# Mutations in a minibinder against a cupin barrel protein

The surface covered by the binder consists mostly of loops, including a proline-rich stretch near the target's C-terminus. The target is a Cupin 2 conserved barrel domain-containing protein from Pseudomonadota, and the sequence used may represent one domain of it.

Target: MKAKIWLGLGLAAISTTAACTLAFAQPAAQPEKPDPTHIPFILPADIPWTGTVGRQQQFKIFGDPAKPGPYVLLMKWYPGAFSRPHYHEKTRYITVISGTWWVSSSNRYDPSKTYPLPAGTVVRDEPMTVHWDGAKDAPVILEISGEGPSPNINVGEDGKPLPPRTPSAPSAPRPE

Starting binder, a helical design of 63 residues: DDEEDADDEIDQYFDQALNAFMSGDTEKLAELLSAAKNSGDKAYKDMYYQFIRFVPKYMREKQ

Backbone model:
Amino acid sequence: MKAKIWLGLGLAAISTTAACTLAFAQPAAQPEKPDPTHIPFILPADIPWTGTVGRQQQFKIFGDPAKPGPYVLLMKWYPGAFSRPHYHEKTRYITVISGTWWVSSSNRYDPSKTYPLPAGTVVRDEPMTVHWDGAKDAPVILEISGEGPSPNINVGEDGKPLPPRTPSAPSAPRPE
Amino acid sequence: DDEEDADDEIDQYFDQALNAFMSGDTEKLAELLSAAKNSGDKAYKDMYYQFIRFVPKYMREKQ
């Protein structure tokens, strides 16, 4: 698996771009590729995702949600990964690009009580409204836009903001 | 600290487990997963179940 991962990633990275181009660019006609200096683009396989593989990743198309000003980003949720109940202080607009986006408006975290939003769904995320979301059996990709700064403000089951957690290893189970 | 929140903590732990999985460090992986499974914190338990259900399959398909 390790050697196959290395070879596969290298081949996929190089071959994916070349294979897609070769499959659609027939030499008998005028095989042209868009000039990237006039029509900038990033193919899906080349998106430079940042964040945690296996959990959630992002790609900032424009701007930065942590700073003042407009932003547009892509967000990927990996299978089984969910956010915790939180809100934002500013409106966000969300479109489900691919997969199924599972969401809840409850203060209580329970992924079995989420409802599905298929690709093509459009959402206006209202300020100060608690939600949490993620992916179940397949990854989901979202486009999110709005005006920053727009930090996540986590909440407890009573709906009150929580302080940021200090990083730590998992503690032993507590007696119930 | 100022740059971290609850999602970052779980994500950092998940990343450690993923690195152990990808590098073949089965002793470290077992230690990390056992601690998460037996945690009194539901977030770590949920992360454990997410890891074992999806990571081997999803990472194999991406390889």
């Amino acid at each position: 698996m390790k050697a196959k991962i290395w070879l596969g990633l290298g081949l996929a990275a190089i071959s994916t771009t070349a294979a897609c181009t070769l499959a659609f660019a027939q030499p008998a006609a005028q095989p042209e590729k868009p000039d990237p200096t006039h029509i900038p683009f990033i193919l899906p396989a080349d998106i430079p995702w940042t964040g945690t593989v296996g959990r959630q990743q992002q790609f900032k198309i424009f701007g930065d949600p942590a700073k003042p000003g407009p932003y547009v980003l892509l967000m990927k949720w990996y299978p089984g990964a969910f956010s915790r109940p939180h809100y934002h202080e500013k409106t966000r607009y969300i479109t489900v690009i691919s997969g199924t986006w599972w969401v809840s408006s409850s203060n209580r975290y329970d992924p079995s009580k989420t409802y599905p939003l298929p690709a093509g769904t459009v959402v206006r995320d209202e300020p100060m409204t608690v939600h949490w979301d993620g992916a179940k059996d397949a990854p989901v990709i979202l486009e999110i836009s709005g005006e920053g700064p727009s930090p996540n403000i986590n909440v407890g089951e009573d709906g009150k903001p929580l302080p940021p957690r200090t990083p730590s290893a998992p503690s032993a189970p507590r007696p119930e | 600290d100022d740059e971290e929140d609850a999602d970052d903590e779980i994500d950092q732990y998940f990343d450690q487990a993923l690195n152990a999985f990808m590098s073949g460090d089965t002793e470290k992986l077992a230690e990390l997963l056992s601690a998460a499974k037996n945690s009194g914190d539901k977030a770590y338990k949920d992360m454990y179940y997410q890891f074992i259900r999806f990571v081997p399959k999803y990472m194999r398909e991406k390889q």

All structures and binding outcomes were predicted by computation, and none was tested experimentally.

## Round 1

Histidine in place of Asp11, leucine in place of Ala36 and asparagine in place of Tyr58 greatly weakened predicted affinity. No reliable binding pose emerged. In the starting binder, Asp11 of helix 1 formed a salt bridge with target Arg55, and Tyr58 of helix 3 rested against target Tyr78 and Pro79. Ala36 made no consistent contact. Losing the charge or the ring could have mattered, but the mutations were not separated.

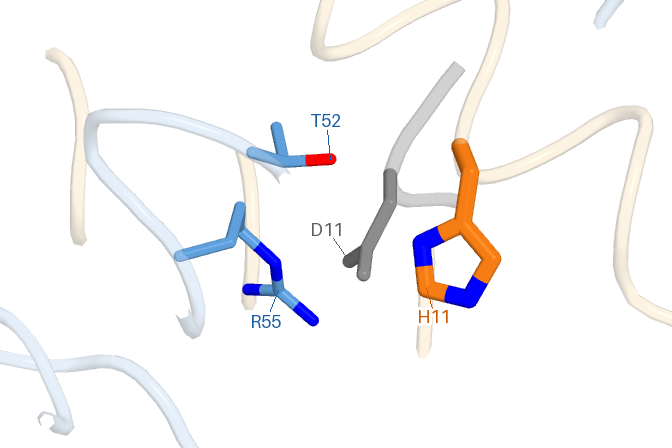
Histidine in place of Asp11, overlaid on the earlier pose near target Thr52 and Arg55, with the old side chain gray, the new one orange and target residues blue. Only one of the repeated predictions is pictured each time, with dashes for its possible hydrogen bonds; some don't hold up in repeat predictions, and the text doesn't count them.

## Round 2

Compared with the running best, asparagine in place of Gln50 was computed to be strongly negative for binding. From helix 3, Gln50 had hydrogen-bonded to the backbone of target Gly54 and Pro79 and lain against Gly80. Asparagine carries the same amide on a side chain one carbon shorter. The variant could not be placed with confidence, suggesting that the amide needed glutamine's reach.

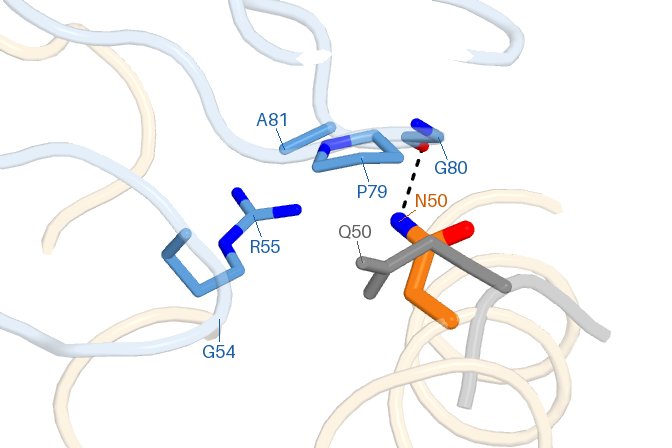
Asparagine in place of Gln50, with target Gly54, Pro79 and Gly80.

## Round 3

With the running best as the baseline, tyrosine in place of Phe14, glutamate in place of Asp46 and phenylalanine in place of Tyr58 sharply lowered predicted affinity. Binder Phe14 had lain against target Gly54 and Arg55, binder Asp46 had paired with target Arg84, and binder Tyr58 had touched target Tyr78 and Pro79. Each mutation was conservative, yet together they left no dependable pose, and the cause remained unresolved.

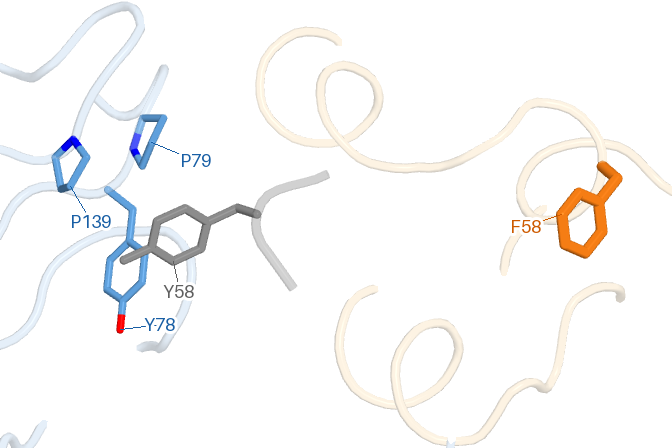
Phenylalanine in place of Tyr58, overlaid on the earlier pose near target Tyr78, Pro79 and Pro139.

## Round 4

Glutamate in place of Ala6 and glutamine in place of Asp8 improved modelled affinity, and both were carried forward. The pose shifted, and position 6 in helix 1 moved from target Arg165 to Asn152. Position 8 made no lasting contact before or after. Binder Phe54 reached target Lys136, while binder Arg53 lost its salt bridge to target Asp137 and binder Met59 left target Val53. These exchanges did not clearly explain the gain.

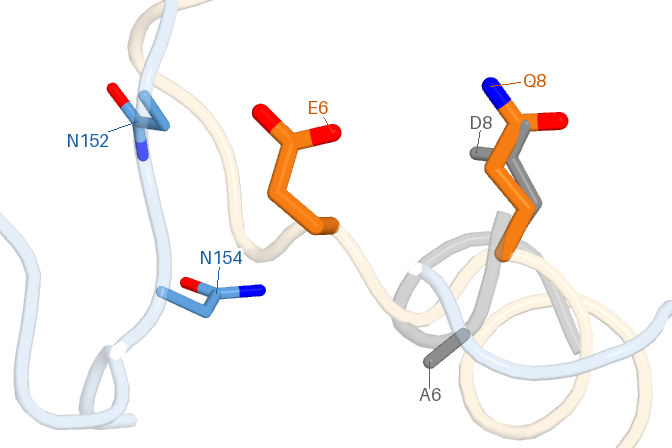
Glutamate in place of Ala6 and glutamine in place of Asp8, near target Asn152 and Asn154, with the old binder overlaid on the new pose.

## Round 5

Asparagine in place of Gln50, computed against the new running best, was again strongly negative for binding. The binder's glutamine had kept its hydrogen bonds to the backbone of target Gly54 and Pro79 and also touched Gly80 and Ala81. Shortening it once more left no credible pose, reinforcing the inference that length mattered here.

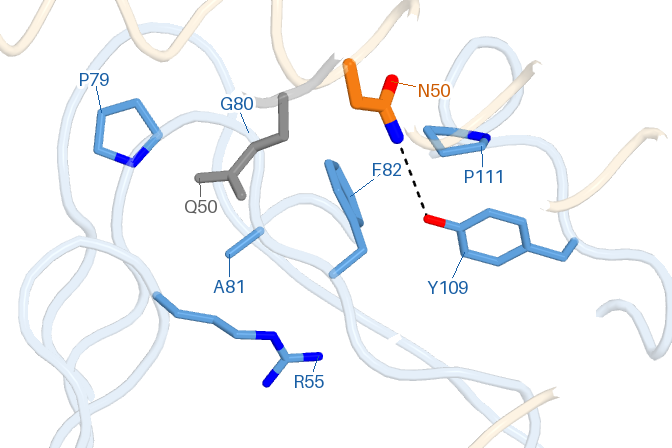
Asparagine in place of Gln50, with target residues including Pro79, Gly80 and Ala81.

## Round 6

Relative to the running best, glutamine in place of Asp11 and valine in place of Asp46 greatly lowered predicted affinity. These binder aspartates had formed salt bridges with target Arg55 and Arg84, respectively, and the variant had no reliable pose. Neutral side chains cannot form such ion pairs, a plausible explanation that could not be pinned on either position alone.

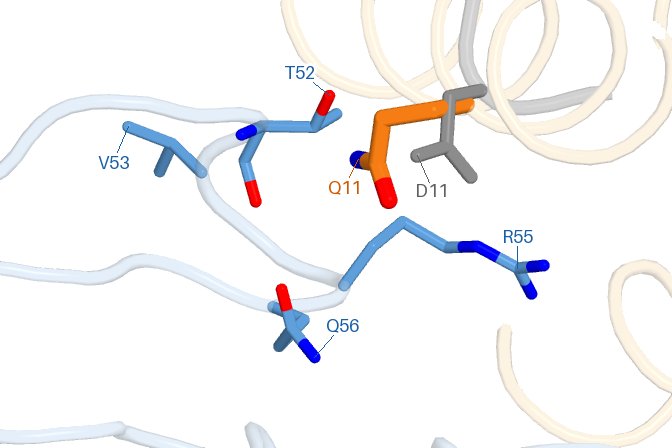
Glutamine in place of Asp11, overlaid on the earlier pose near target Thr52 and Arg55.

## Round 7

Methionine in place of Glu9 improved predicted affinity and was retained. This helix 1 position gave up a salt bridge with target Arg165 and settled against Thr166 and Pro167. As the pose shifted, binder Glu6 took up a salt bridge with that arginine, and both it and binder Ile10 met target Pro167. A flexible nonpolar side chain probably suited the proline ring, while a neighbouring acid satisfied the charge.

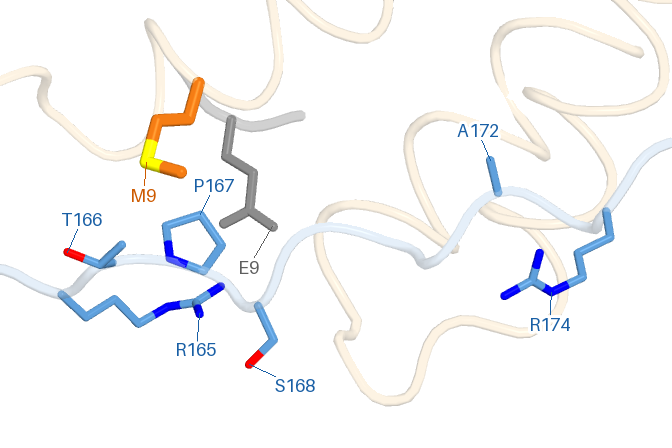
Methionine in place of Glu9, with target Arg165, Thr166 and Pro167.

## Round 8

Valine in place of Asp2, glutamate in place of Asp15 and methionine in place of Ala17 were together computed to be positive for binding, and all were kept. In helix 1, the longer Glu15 rested on target Thr52, which the aspartate had only grazed. Binder Met47 also gained contact with target Arg55. Positions 2 and 17 made no persistent contact in either design, and no mutation could be credited individually.

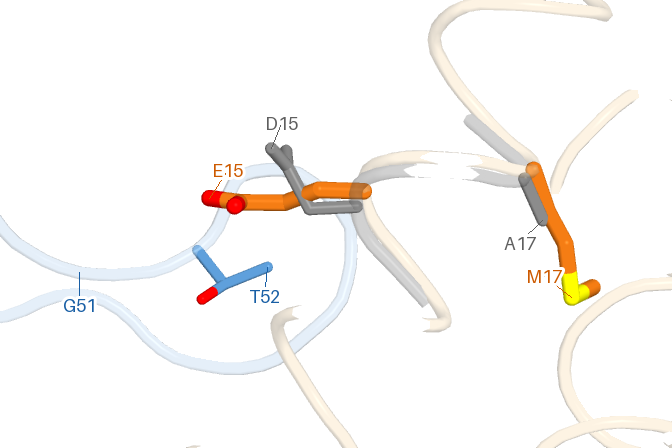
Glutamate in place of Asp15 and methionine in place of Ala17, with target Gly51 and Thr52.

## Round 9

Against the running best, glutamate in place of Lys42 and arginine in place of Val55 lowered predicted affinity by a wide margin. Both helix 3 positions were peripheral: position 42 went from brushing target Tyr109 to brushing Arg84, and position 55 lost its faint contact with target Gly54. Elsewhere, binder Asp11 lost a hydrogen bond to target Thr52, and binder Tyr58 left target Pro79 and Pro139. The damage may therefore have been indirect.

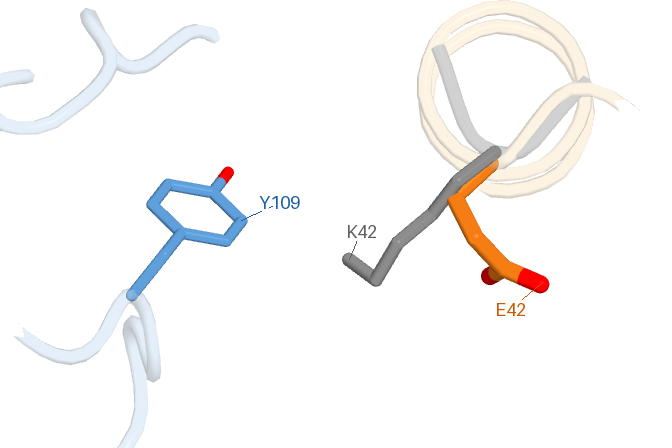
Glutamate in place of Lys42, with target Tyr109.

## Round 10

Lysine in place of Met9, valine in place of Ile10 and leucine in place of Tyr44 severely weakened predicted affinity. The complex could not be modelled with confidence. All the original binder residues had touched target Pro167, and Tyr44 of helix 3 had extended along the target to Pro170. Smaller side chains may have covered this stretch poorly, and lysine may have been repelled by nearby target Arg165.

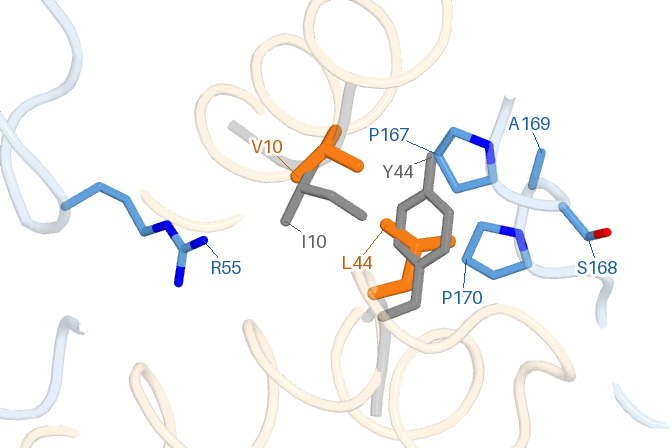
Leucine in place of Tyr44 and valine in place of Ile10, overlaid on the earlier pose near target Arg55 and Pro167 to Pro170.

## Round 11

Isoleucine in place of Ser34 and isoleucine in place of Asp41 were computed to be strongly negative for binding. From a binder loop, Asp41 had paired with target Arg165, touched Pro167 and hydrogen-bonded to the Ser168 backbone. Isoleucine, incapable of those polar interactions, merely skimmed Ser168. Binder Ile10 and Tyr44 also left target Pro167, although binder Ser39 gained target Pro170. Binder Ser34 had only grazed target Pro173, making position 41 the likelier cause.

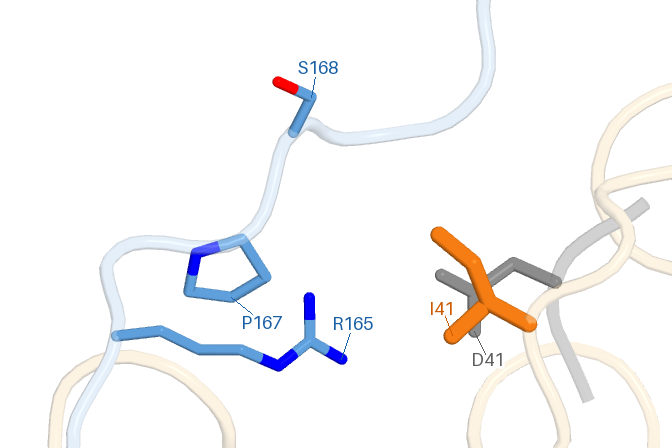
Isoleucine in place of Asp41, with target Arg165, Pro167 and Ser168.

## Round 12

Taking the running best as the baseline, histidine in place of Asp11, arginine in place of Tyr13 and valine in place of Ala35 greatly lowered predicted affinity. No trustworthy pose remained. Binder Asp11 had engaged target Thr52 and Arg55, while binder Tyr13 and Ala35 had rested on target Pro170. Removing the acid again accompanied a large loss, but so did removing an aromatic ring well suited to stacking on proline.

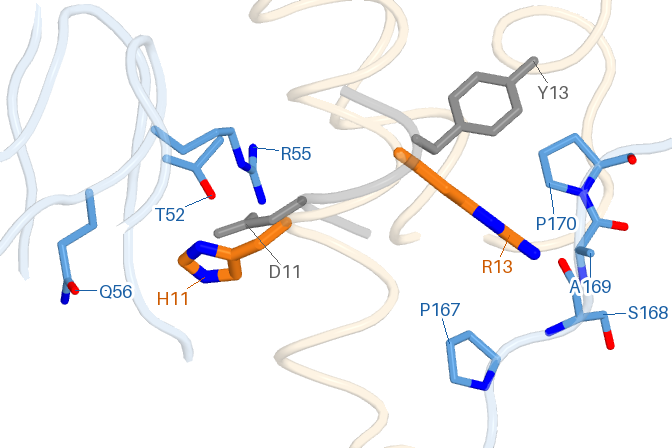
Histidine in place of Asp11 and arginine in place of Tyr13, overlaid on the earlier pose near target Thr52, Arg55 and Pro170.

## Round 13

Leucine in place of Glu3, methionine in place of Glu4 and glutamate in place of Ala35 improved predicted affinity, and all were carried forward. Positions 3 and 4, in the binder's N-terminal loop, had previously made no stable contact. In the shifted pose, Leu3 lay against target Pro164 and Arg165, while Met4 touched target Pro167 and formed a backbone-to-backbone hydrogen bond with Arg165. In helix 2, Glu35 stayed on target Pro170 and added a hydrogen bond to Ser171.

Binder Asp5 and Glu6 gained hydrogen bonds with target Asn152 and Asn154, respectively, though Glu6 stopped packing against target Arg165 and Pro167. Nonpolar side chains plausibly helped the N-terminus settle along the prolines, but their share of the gain was not isolated.

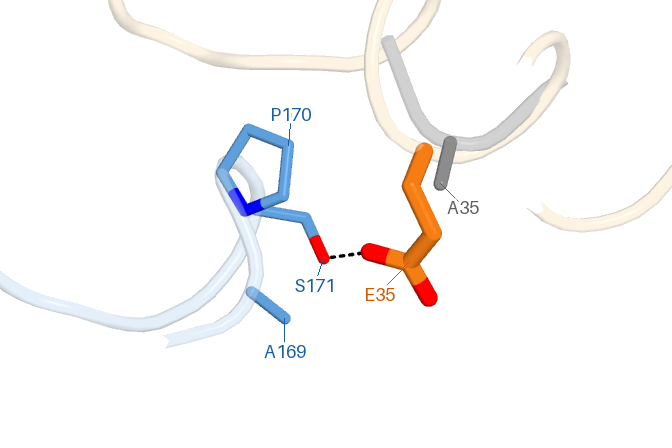
Glutamate in place of Ala35, near target Pro170 and Ser171, with the old binder overlaid on the new pose.

## Round 14

Compared with the running best, glutamine in place of Leu3 and tryptophan in place of Ile10 were computed to be negative for binding. Binder Gln3 left target Pro164, stayed on Arg165 and hydrogen-bonded to Thr166. Binder Trp10 spread across target Arg55, Phe82, Ser83, Arg84 and Tyr109, where isoleucine had made little contact. However, binder Asp5 and Glu35 lost their hydrogen bonds to target Asn152 and Ser171. The bulky ring may have gained its contacts by disturbing others.

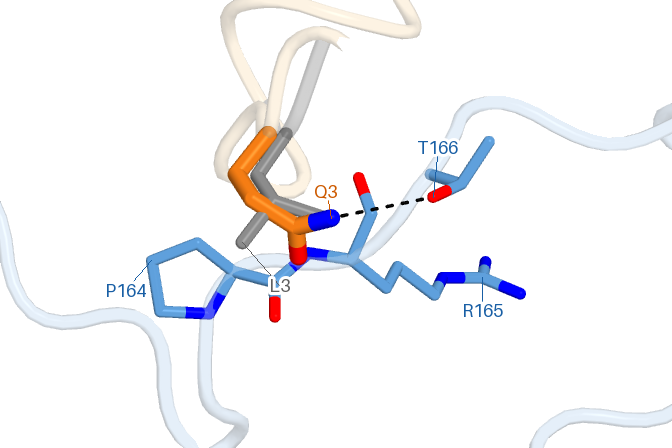
Glutamine in place of Leu3, with target Pro164, Arg165 and Thr166.

## Round 15

Tyrosine in place of Leu3 and tyrosine in place of Gln12 kept predicted affinity near that of the running best, and neither was adopted. Binder Tyr3 retained target Pro164 and Arg165 and added Thr166. In helix 1, Tyr12 lay on target Pro167, which glutamine had scarcely reached. The rings were apparently tolerated, but the extra contact brought no evident benefit.

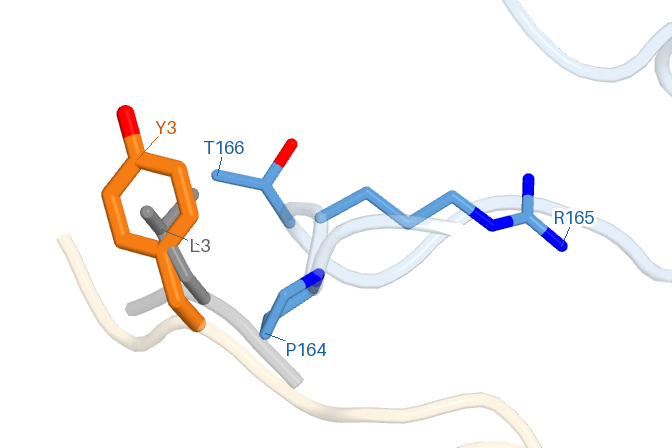
Tyrosine in place of Leu3, with target Pro164, Arg165 and Thr166.

## Round 16

Methionine in place of Phe14, arginine in place of Lys42 and leucine in place of Asp46 weakened predicted affinity. Binder Met14 kept target Gly54 and Arg55 and added Thr52. Binder Arg42 hydrogen-bonded to the backbone of target Tyr109 but brought its positive charge close to target Arg108. Binder Leu46 touched target Tyr109 and Pro111, sacrificing the aspartate's hydrogen bond to that tyrosine, and binder Phe54 slid from target Val53 and Gly54 to Pro79. Repulsion and lost hydrogen bonding may both have contributed.

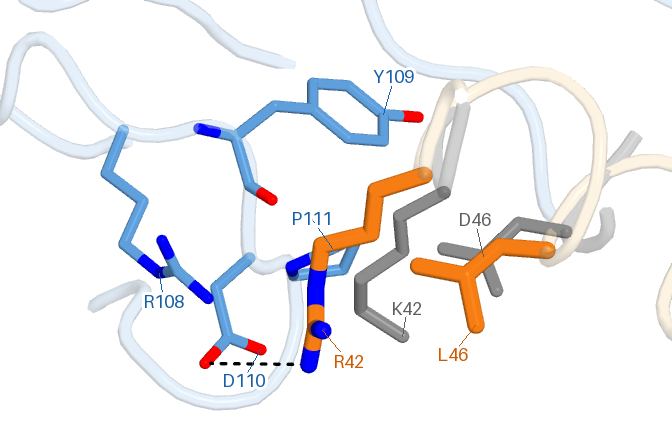
Arginine in place of Lys42 and leucine in place of Asp46, with target Arg108, Tyr109, Asp110 and Pro111.

## Final design

The best design came from round 13 and incorporated the mutations of rounds 4, 7 and 8. Its interface was modelled with confidence, and it was predicted to bind far better than the starting binder.

Final binder: DVLMDEDQMIDQYFEQMLNAFMSGDTEKLAELLSEAKNSGDKAYKDMYYQFIRFVPKYMREKQ

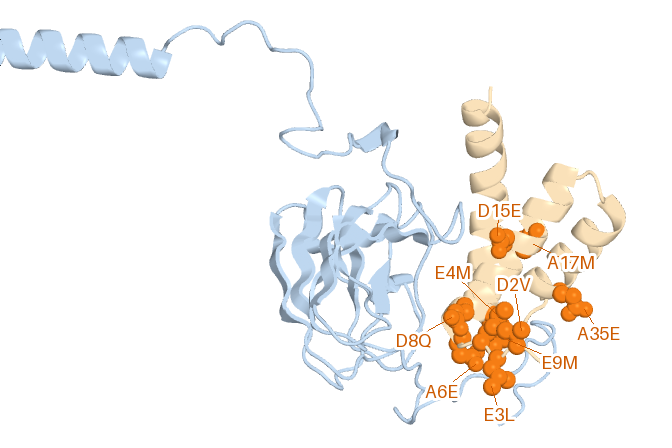
The final complex, with the target pale blue, the binder pale orange and side chains that differ from the start shown as orange spheres.

## What the predictions favored

Single mutations gave the clearest evidence. The predictions favored glutamine over asparagine at binder position 50, reaching the backbone of target Gly54 and Pro79, and methionine over glutamate at position 9, beside target Pro167.

Grouped mutations and the final contacts suggested that the target's arginines called for acids: binder Glu6 for Arg165 and Arg174, Asp11 for Arg55, and Asp41 for Arg84. Binder Asp5 and Asp7 hydrogen-bonded to target Asn152, Glu35 to target Ser171, and Asp46 to target Tyr109. The proline-rich stretch appeared to suit nonpolar or aromatic side chains at binder positions 3, 4, 13 and 44, while binder Phe14, Phe54 and Tyr58 covered the target loop from Val53 to Arg55.

The predictions argued against shortening binder Gln50 and, less directly, against neutralizing Asp11, Asp41 or Asp46, replacing the interface aromatics, adding bulk at position 10, or placing positive charge beside the target's arginines.